A tryptophan on the target's surface gives this site its character: a broad, flat aromatic side chain with arginines close by, so a binder has to satisfy both grease and positive charge. The target is a tetratricopeptide repeat group 5 domain-containing protein from unclassified Mesorhizobium. The binder is a two-helix miniprotein of 65 residues. Every structure and every binding outcome described here is computed; nothing has been measured.

Target sequence: MKEELPMSDDDTHLVQAKEALHKGEVEKAISILLDAMNYESKKAAAAYSLGIVYDSNTDCHDDDLAVSYYSIAESGGIEMATYRIAGLKQRIGDNIESLELFKKISTRNPSAAYWCYRLIQKNEPTDPDAEIFLKSAASQGHILAKRDILMEKLKGRRGAAQMVIGAFGMIRLFRETMAAYAARDELLYQ
Starting binder sequence: MDDDMSPDEEERELLYEFLDPAFELLLALVDISSDDPEEAEKEKKEMRKFYKQFMKRLKKQFKDQ

Here is the predicted structure of the unmutated complex.
Amino acid sequence: MKEELPMSDDDTHLVQAKEALHKGEVEKAISILLDAMNYESKKAAAAYSLGIVYDSNTDCHDDDLAVSYYSIAESGGIEMATYRIAGLKQRIGDNIESLELFKKISTRNPSAAYWCYRLIQKNEPTDPDAEIFLKSAASQGHILAKRDILMEKLKGRRGAAQMVIGAFGMIRLFRETMAAYAARDELLYQ
Amino acid sequence: MDDDMSPDEEERELLYEFLDPAFELLLALVDISSDDPEEAEKEKKEMRKFYKQFMKRLKKQFKDQ
């Protein structure tokens, strides 16, 4: 039987809320997180967690509440909240605001840069800004952005040599991807 | 249609759509580069076993996020 170390009082709210969500006790988790928001040191993190609850929990889903709590987290310096609001806006079809929010963080968040590319390409496939964001995402290490650059090379009509170069590029990226996730797995479970 | 897919969920699906075909290409290269069909099939069997375990661990990582 595994034994967990005692938690400090400062950390208990978020851990307790996670445990309540894992058990399906959503109202309890919300109550714990609302209490944590009364402490300035916990407010942004608790608001971010409340945003996640209302964004993704099927029992209490509420997009307006999710955005409200993410906005509190964003004001408290949690830049990932901007990413979450952008994703929510995309899901509900507000692609203009979603794109503006992804752009705001695109130089610091590779997935945000990638989604700028995806949104622009979906709306106007020939817009040259799409390629700018794709290359930005790839330069930041985004694996799917790198894949998409290679796919565009494979679509070129430059003959079998170009296709072979593209195919080996895909194999190289595959091996790099597996190595990156294997290293992450080792760190998490050792 | 699953219109409620978050960007993170969509990225995971796109990742799987990349990894599976890329792995199949690697298997095809084993066939092309081998003079011995029995050794090629033995190597591919081990590669499939490894890939299956890798994908199981990867999906667990995303679930634990």

The tryptophan is Trp115 of the target. In the starting model, Pro7, Glu10 and Glu11 of the binder's first helix gather around it, and Glu10 also forms a salt bridge with the target's Arg118. Further along that helix, Phe18, Leu19, Ala22 and Phe23 cover the target's Phe174. The second helix brings Phe54, Leu58 and Phe62 to the target's Tyr181. The starting design is the first incumbent, and each trial changes whichever design is the incumbent at that point.

Problem: Trial 1 makes the change Gln61His, late in the binder's second helix. Say whether it raises binding.

Solution: It doesn't; predicted binding drops, and the incumbent stays. Gln61 hydrogen-bonds through its side chain to the backbone of the target's Tyr181 and lies against Asp185 and Leu188. The model gives no reliable placement for His61. Histidine's ring has a different shape from glutamine's slim amide, so the old hydrogen bond may not survive.

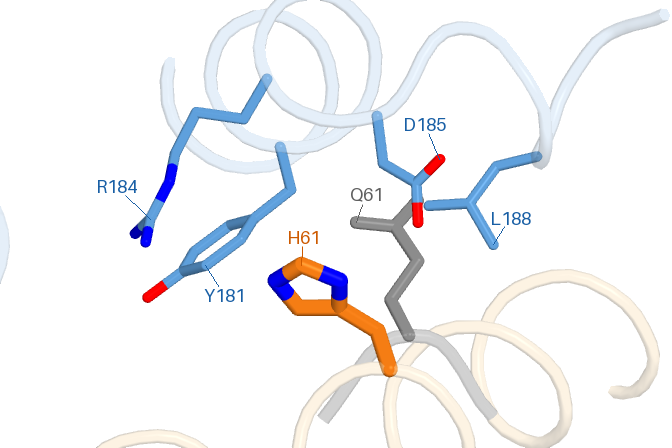
Gln61His, with the old side chain in gray, the new one in orange and the target's Tyr181, Arg184, Asp185 and Leu188 in blue. These views use one predicted model apiece and draw its polar contacts as dashes; the text goes by what most predictions agree on, which may be fewer bonds.

Problem: Trial 2 makes the change Phe54Ile, in the middle of the second helix. Does it improve binding to the target?

Solution: No, it is predicted to make binding worse, so the incumbent is kept. Phe54 rests on the target's Met178 and Tyr181. Where Ile54 would sit is uncertain in the model. Isoleucine is still greasy but smaller and not aromatic, so the likely loss is the ring's broad contact.

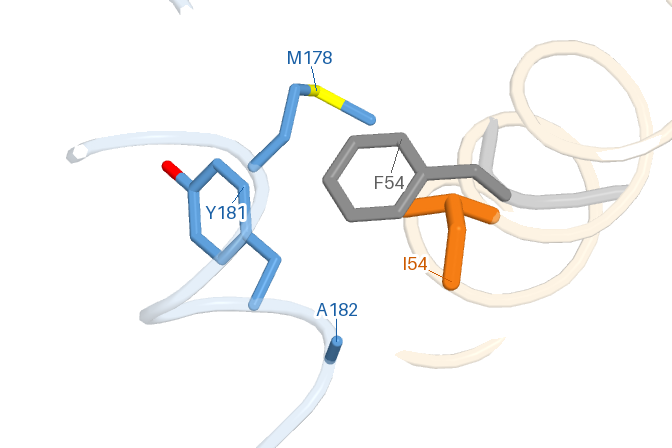
Phe54Ile beside the target's Met178, Tyr181 and Ala182.

Problem: Trial 3 makes the change Asp8Pro, near the start of the first helix. Tell me what it does to affinity for the target.

Solution: It lowers it, by prediction, and the incumbent is unchanged. Asp8 hydrogen-bonds to the target's Tyr83 and forms a salt bridge with its Arg84. The pose of Pro8 is unreliable, but proline's side chain has no charge and no hydrogen-bonding group, so it probably cannot replace either interaction.

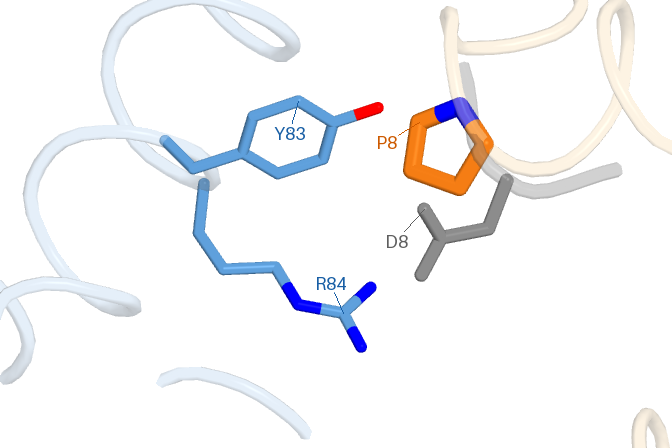
Asp8Pro beside the target's Tyr83 and Arg84.

Problem: Trial 4 makes the change Phe18Leu, midway along the first helix. Say whether it raises binding.

Solution: It doesn't; the prediction is weaker binding, and the incumbent holds. Phe18 reaches four target residues: Arg147, Met170, Leu173 and Phe174. Leu18 has no dependable modelled position. Leucine is hydrophobic too, but it is smaller and lacks the ring, so it plausibly covers less of this patch.

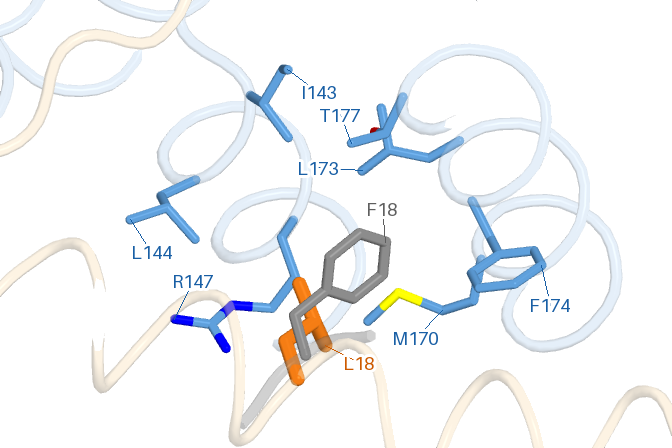
Phe18Leu, the variant laid onto the earlier design's pose, with the target's Ile143, Leu144, Arg147, Met170, Leu173, Phe174 and Thr177.

Problem: Trial 5 makes two changes together, Glu10Ser in the first helix and Phe54Asn in the second. Does the pair improve binding to the target?

Solution: No, the pair is predicted to make binding worse, and the incumbent remains. Glu10 touches the target's Trp115 and pairs with Arg118, while Phe54 covers Met178 and Tyr181. Neither new side chain is placed with confidence. Asparagine is small and polar where a greasy ring was, which may well hurt, but the trial cannot divide the loss between the two positions.

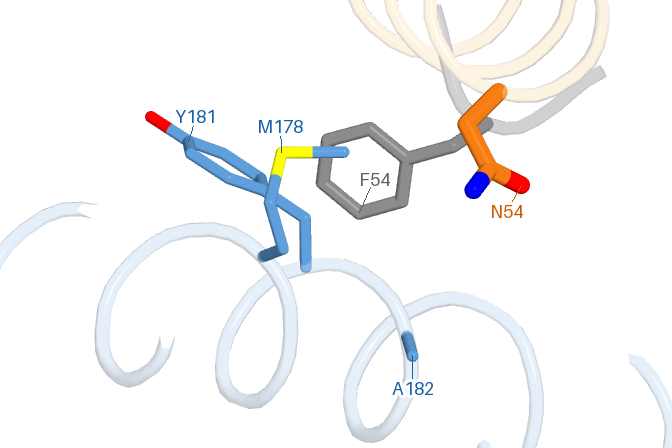
Phe54Asn beside the target's Met178, Tyr181 and Ala182.

Problem: Trial 6 makes the change Glu11Met, in the first helix. Tell me what it does to affinity for the target.

Solution: Predicted affinity falls, and the incumbent stands. Glu11 hydrogen-bonds to the target's Ser111, Trp115 and His142, and also lies against Trp115 and Leu144. The model cannot settle Met11. Methionine can offer greasy contact but not glutamate's charged, hydrogen-bonding end, so those polar links are the probable loss.

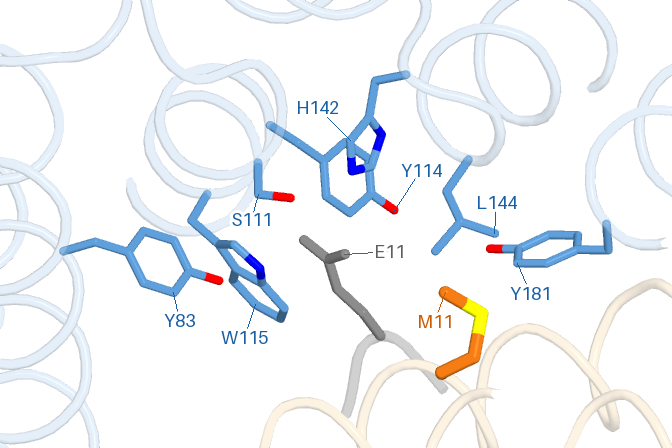
Glu11Met, the variant laid onto the earlier design's pose, with the target's Tyr83, Ser111, Tyr114, Trp115, His142, Leu144 and Tyr181.

Problem: Trial 7 makes two changes, Asp8Glu in the first helix and Gln65Trp at the binder's last residue. Say whether the pair raises binding.

Solution: It doesn't; the pair lowers predicted binding, and the incumbent is retained. Asp8 holds the target's Tyr83 and Arg84, whereas Gln65 makes only slight contact with Arg184. Both replacements lack a trustworthy pose. Glutamate keeps the negative charge on a longer side chain, so a poorer fit is possible, but Trp65 could equally be at fault.

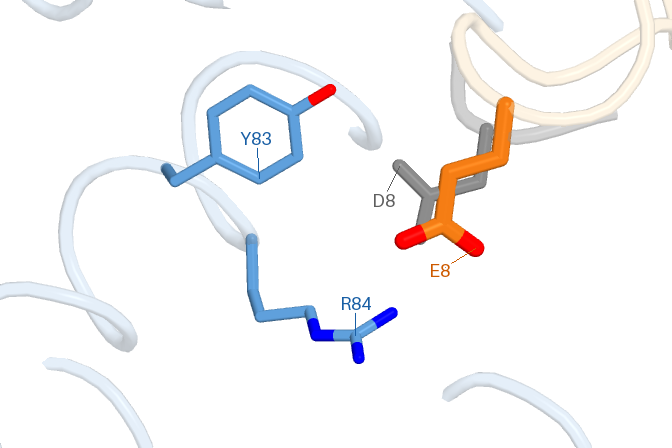
Asp8Glu beside the target's Tyr83 and Arg84.

Problem: Trial 8 makes the change Asp4Asn, in the loop before the first helix. Does it improve binding to the target?

Solution: Yes, by prediction, and the variant becomes the incumbent. The contacts do not readily explain it. Asp4 lies against the target's Arg91, and Asn4 touches that arginine only lightly. Elsewhere, the binder's Asp3 now leans on Arg91 and its Asp64 on Tyr189. Those small gains may help, though giving up a negative charge beside an arginine would not normally look favorable.

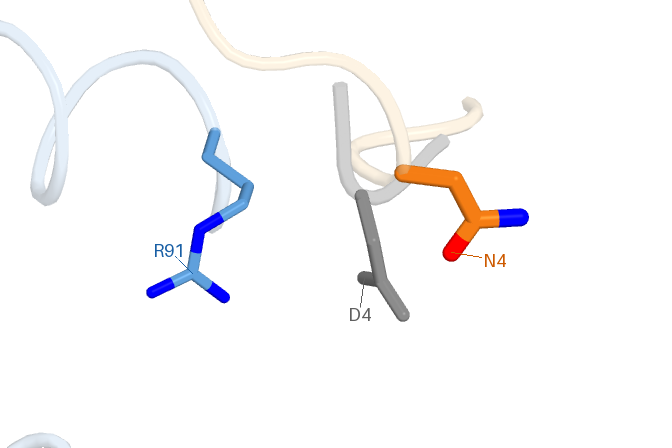
Asp4Asn beside the target's Arg91.

Problem: Trial 9 makes the change Phe62Tyr, near the end of the second helix. Tell me what it does to affinity for the target.

Solution: It lowers it, and the predicted loss is large; the Asn4 design stays the incumbent. Phe62 packs against the target's Tyr181. Tyr62 is the same ring with a hydroxyl added, yet the model no longer places it reliably. The extra polar group is probably unwelcome in this greasy contact.

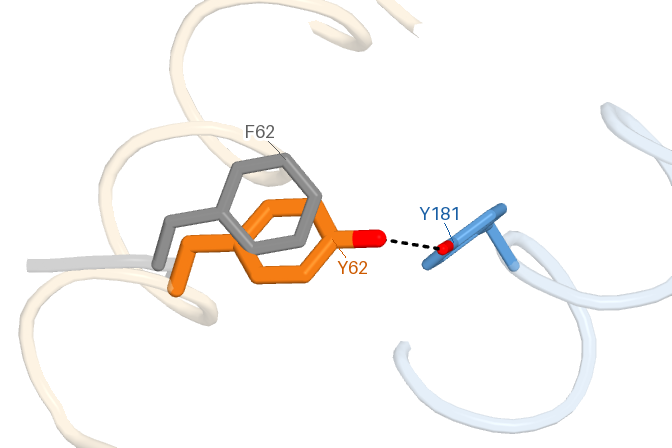
Phe62Tyr beside the target's Tyr181.

Problem: Trial 10 makes the change Pro7Val, at the start of the first helix. Say whether it raises binding.

Solution: It does, in the prediction, and the variant is the new incumbent. Pro7 touches the target's Gly87, Gln90 and Trp115. Val7 keeps all three and adds Tyr83, while the binder's Asp3 loses its contact with Arg91. The wider hydrophobic contact of valine is the likely benefit.

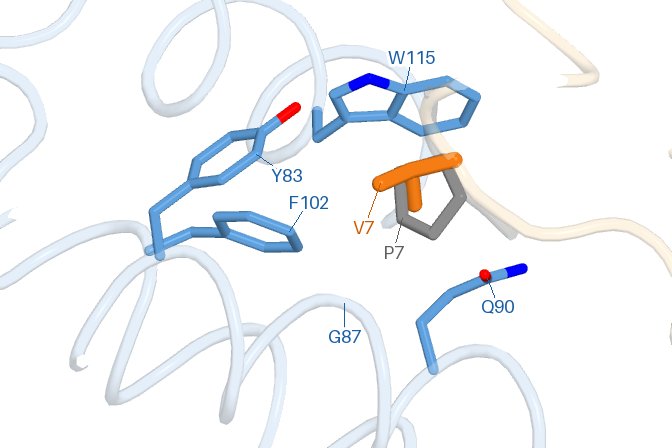
Pro7Val beside the target's Tyr83, Gly87, Gln90, Phe102 and Trp115.

Problem: Trial 11 makes the change Glu10Ile, one helical turn or so from the start of the first helix. Does it improve binding to the target?

Solution: Yes, binding is predicted to improve, and the change is carried forward. Glu10 both touches the target's Trp115 and forms a salt bridge with Arg118. Ile10 keeps the tryptophan contact and gives up the salt bridge. A greasy side chain against Trp115 seems to be worth more here than the charge pair.

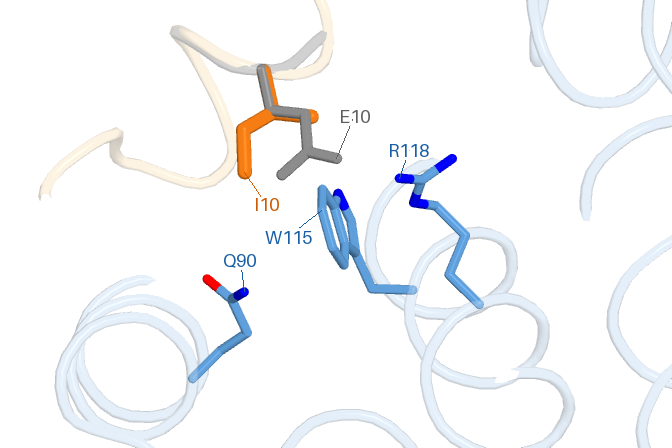
Glu10Ile beside the target's Gln90, Trp115 and Arg118.

Problem: Trial 12 makes two changes, Ser6Thr in the loop before the first helix and Ala22Gly within that helix. Tell me what the pair does to affinity for the target.

Solution: The pair lowers it, according to the model, and the Ile10 design remains the incumbent. Ser6 has only a faint contact with the target's Arg91, and Thr6 has no lasting one. Ala22 sits on Phe174, and Gly22, with no side chain beyond a hydrogen, scarcely reaches it. Phe54 gains Ala182, but Phe18 loses Ile143, Tyr51 loses Phe174, and the side chain of Gln61 loses its hydrogen bond to the backbone of Tyr181. The thinner cover on Phe174 may contribute, but the two changes cannot be separated.

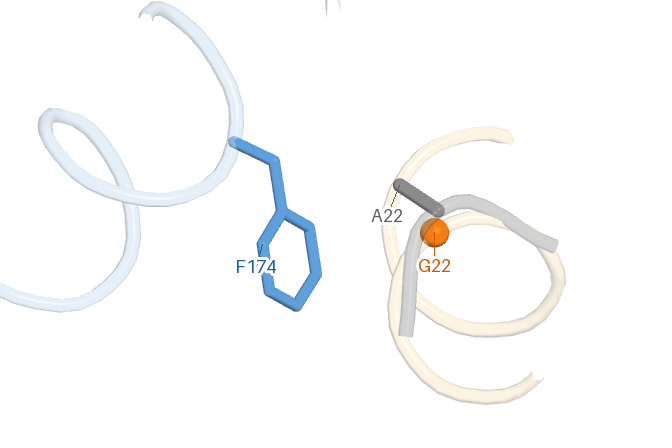
Ala22Gly beside the target's Phe174.

Problem: Trial 13 makes the change Leu19Ile, in the first helix. Say whether it raises binding.

Solution: It doesn't; predicted binding falls far below the incumbent's, which stays in place. Leu19 packs firmly on the target's Phe174 and Thr177, and Ile19 only grazes them. The two side chains are equally greasy and have the same number of atoms, so the difference in branching is the likely reason.

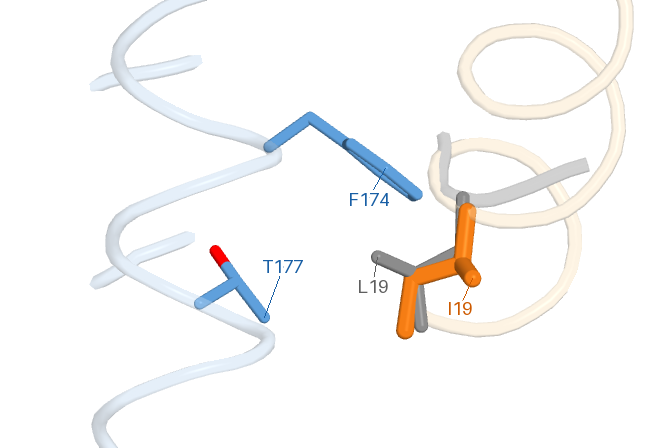
Leu19Ile beside the target's Phe174 and Thr177.

Problem: Trial 14 makes two neighboring changes in the first helix, Pro21Phe and Ala22Gly. Does the pair improve binding to the target?

Solution: Yes, the pair is predicted to bind better, and both changes enter the incumbent. Pro21 has no stable contact with the target, while Phe21 packs on Met170. Gly22 again thins the contact that Ala22 makes with Phe174. Phe18 gains Thr177, and Leu26 loses Phe174. The new aromatic contact is a plausible source of the gain, though neither change is tested alone.

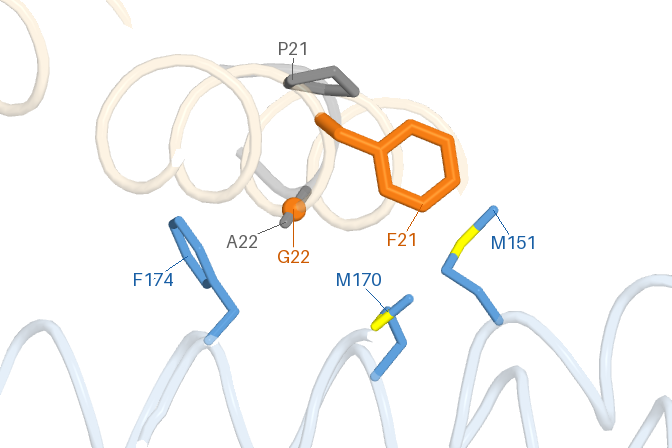
Pro21Phe and Ala22Gly beside the target's Met151, Met170 and Phe174.

Problem: Trial 15 makes the change Leu58Arg, in the second helix. Tell me what it does to affinity for the target.

Solution: Affinity is predicted to fall, so the incumbent is kept. Leu58 packs on the target's Tyr181. Arg58 keeps that contact and adds a salt bridge with Asp185, to which Gln61 now hydrogen-bonds as well. In exchange, Gln61 loses its hydrogen bond to the backbone of Tyr181 and its contact with Arg184, and Leu19 loses Thr177. The new charge pair apparently does not repay the loss of a purely greasy side chain and its surroundings.

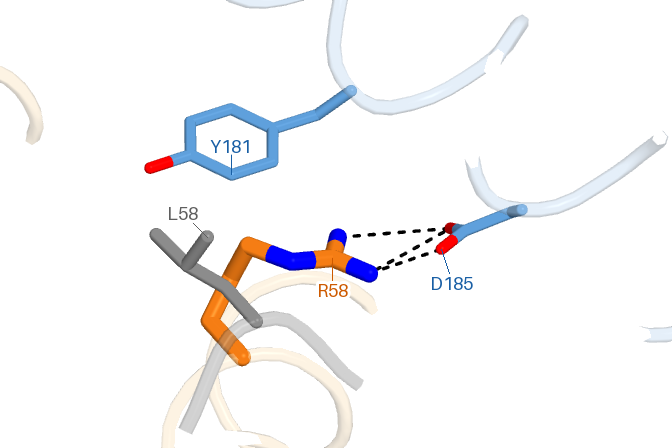
Leu58Arg beside the target's Tyr181 and Asp185.

Problem: Trial 16 makes the change Leu58Ala, at the same position. Say whether it raises binding.

Solution: It doesn't; the predicted loss is large, and the incumbent survives. Ala58 has no steady contact with the target, so Leu58's hold on Tyr181 is gone. Leu25 also loses Ile171, and Asp64 loses its hydrogen bond to Tyr189. Alanine is probably too small to fill the space.

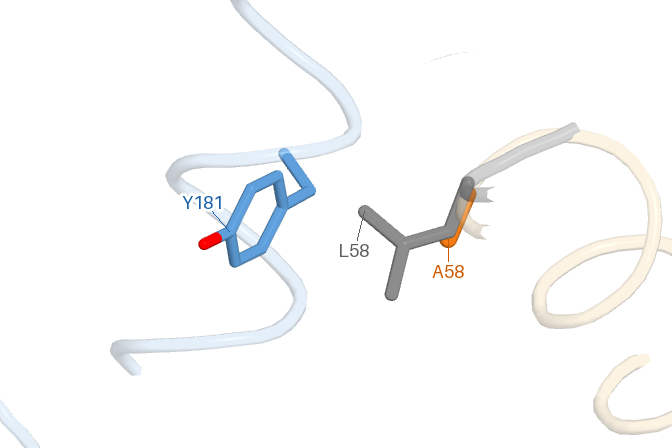
Leu58Ala beside the target's Tyr181.

Problem: Trial 17 makes two changes in the first helix, Asp8Leu and Phe23Tyr. Does the pair improve binding to the target?

Solution: No, the pair is predicted to make binding much worse, and the incumbent is not replaced. Leu8 still touches the target's Tyr83 but loses Asp8's hydrogen bond to it and the salt bridge with Arg84. Tyr23 stays on Phe174, as Phe23 does. Leu26 gains Phe174, while Gln61 loses both the backbone of Tyr181 and Arg184, and Asp64 loses its hydrogen bond to Tyr189. Losing the charge at position 8 is a likely part of the damage, but Tyr23 is not cleared.

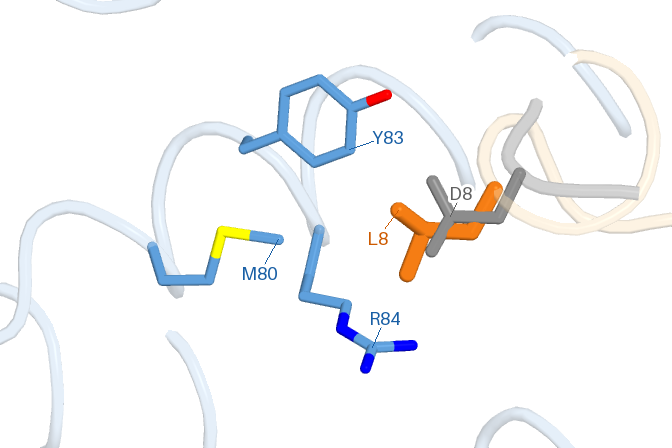
Asp8Leu beside the target's Met80, Tyr83 and Arg84.

The best design overall is therefore the one from trial 14. It carries Asp4Asn, Pro7Val, Glu10Ile, Pro21Phe and Ala22Gly, and its predicted binding is far better than that of the starting design.

Final binder sequence: MDDNMSVDEIERELLYEFLDFGFELLLALVDISSDDPEEAEKEKKEMRKFYKQFMKRLKKQFKDQ

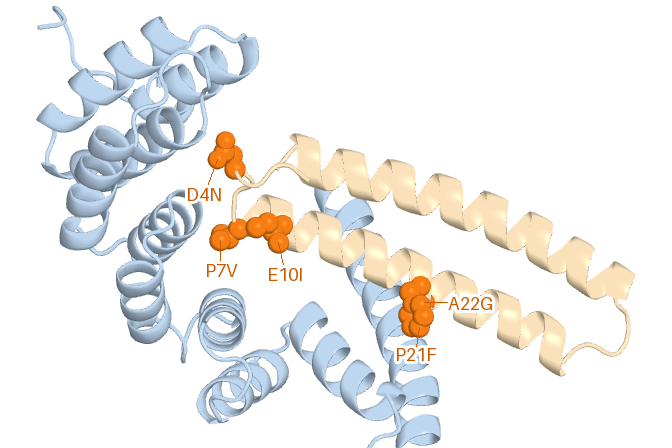
The whole final complex, with the target in pale blue, the binder in pale orange and the side chains that differ from the start as orange spheres.

What the predictions favor at this target is a greasy two-helix face with a few well-placed polar contacts. Around the target's Trp115, they prefer hydrophobic side chains at binder positions 7 and 10, where valine and isoleucine do better than proline and glutamate. That preference does not extend to position 11, where glutamate, with its hydrogen bonds to Ser111, Trp115 and His142, is favored over methionine. Position 8 seems to want aspartate for Tyr83 and Arg84: proline alone does worse, and glutamate and leucine do worse in company with other changes.

Over the target's Phe174 and its neighbors, phenylalanine at 18 and leucine at 19 are favored, and even close hydrophobic relatives cost binding. Phenylalanine at 21 looks useful for reaching Met170, but it is tested only alongside Gly22, and Gly22 sits in one losing pair and one winning pair, so its own effect stays open. Against Tyr181, the predictions favor phenylalanine at 54 and 62 and leucine at 58, with glutamine at 61 for the hydrogen bond to the backbone.

The things to avoid follow from this: trimming the large hydrophobic side chains, adding polar or charged groups to the Tyr181 contact, and assuming that a new salt bridge pays for lost greasy packing. The gain from asparagine at 4 is best treated as an observation without a clear cause.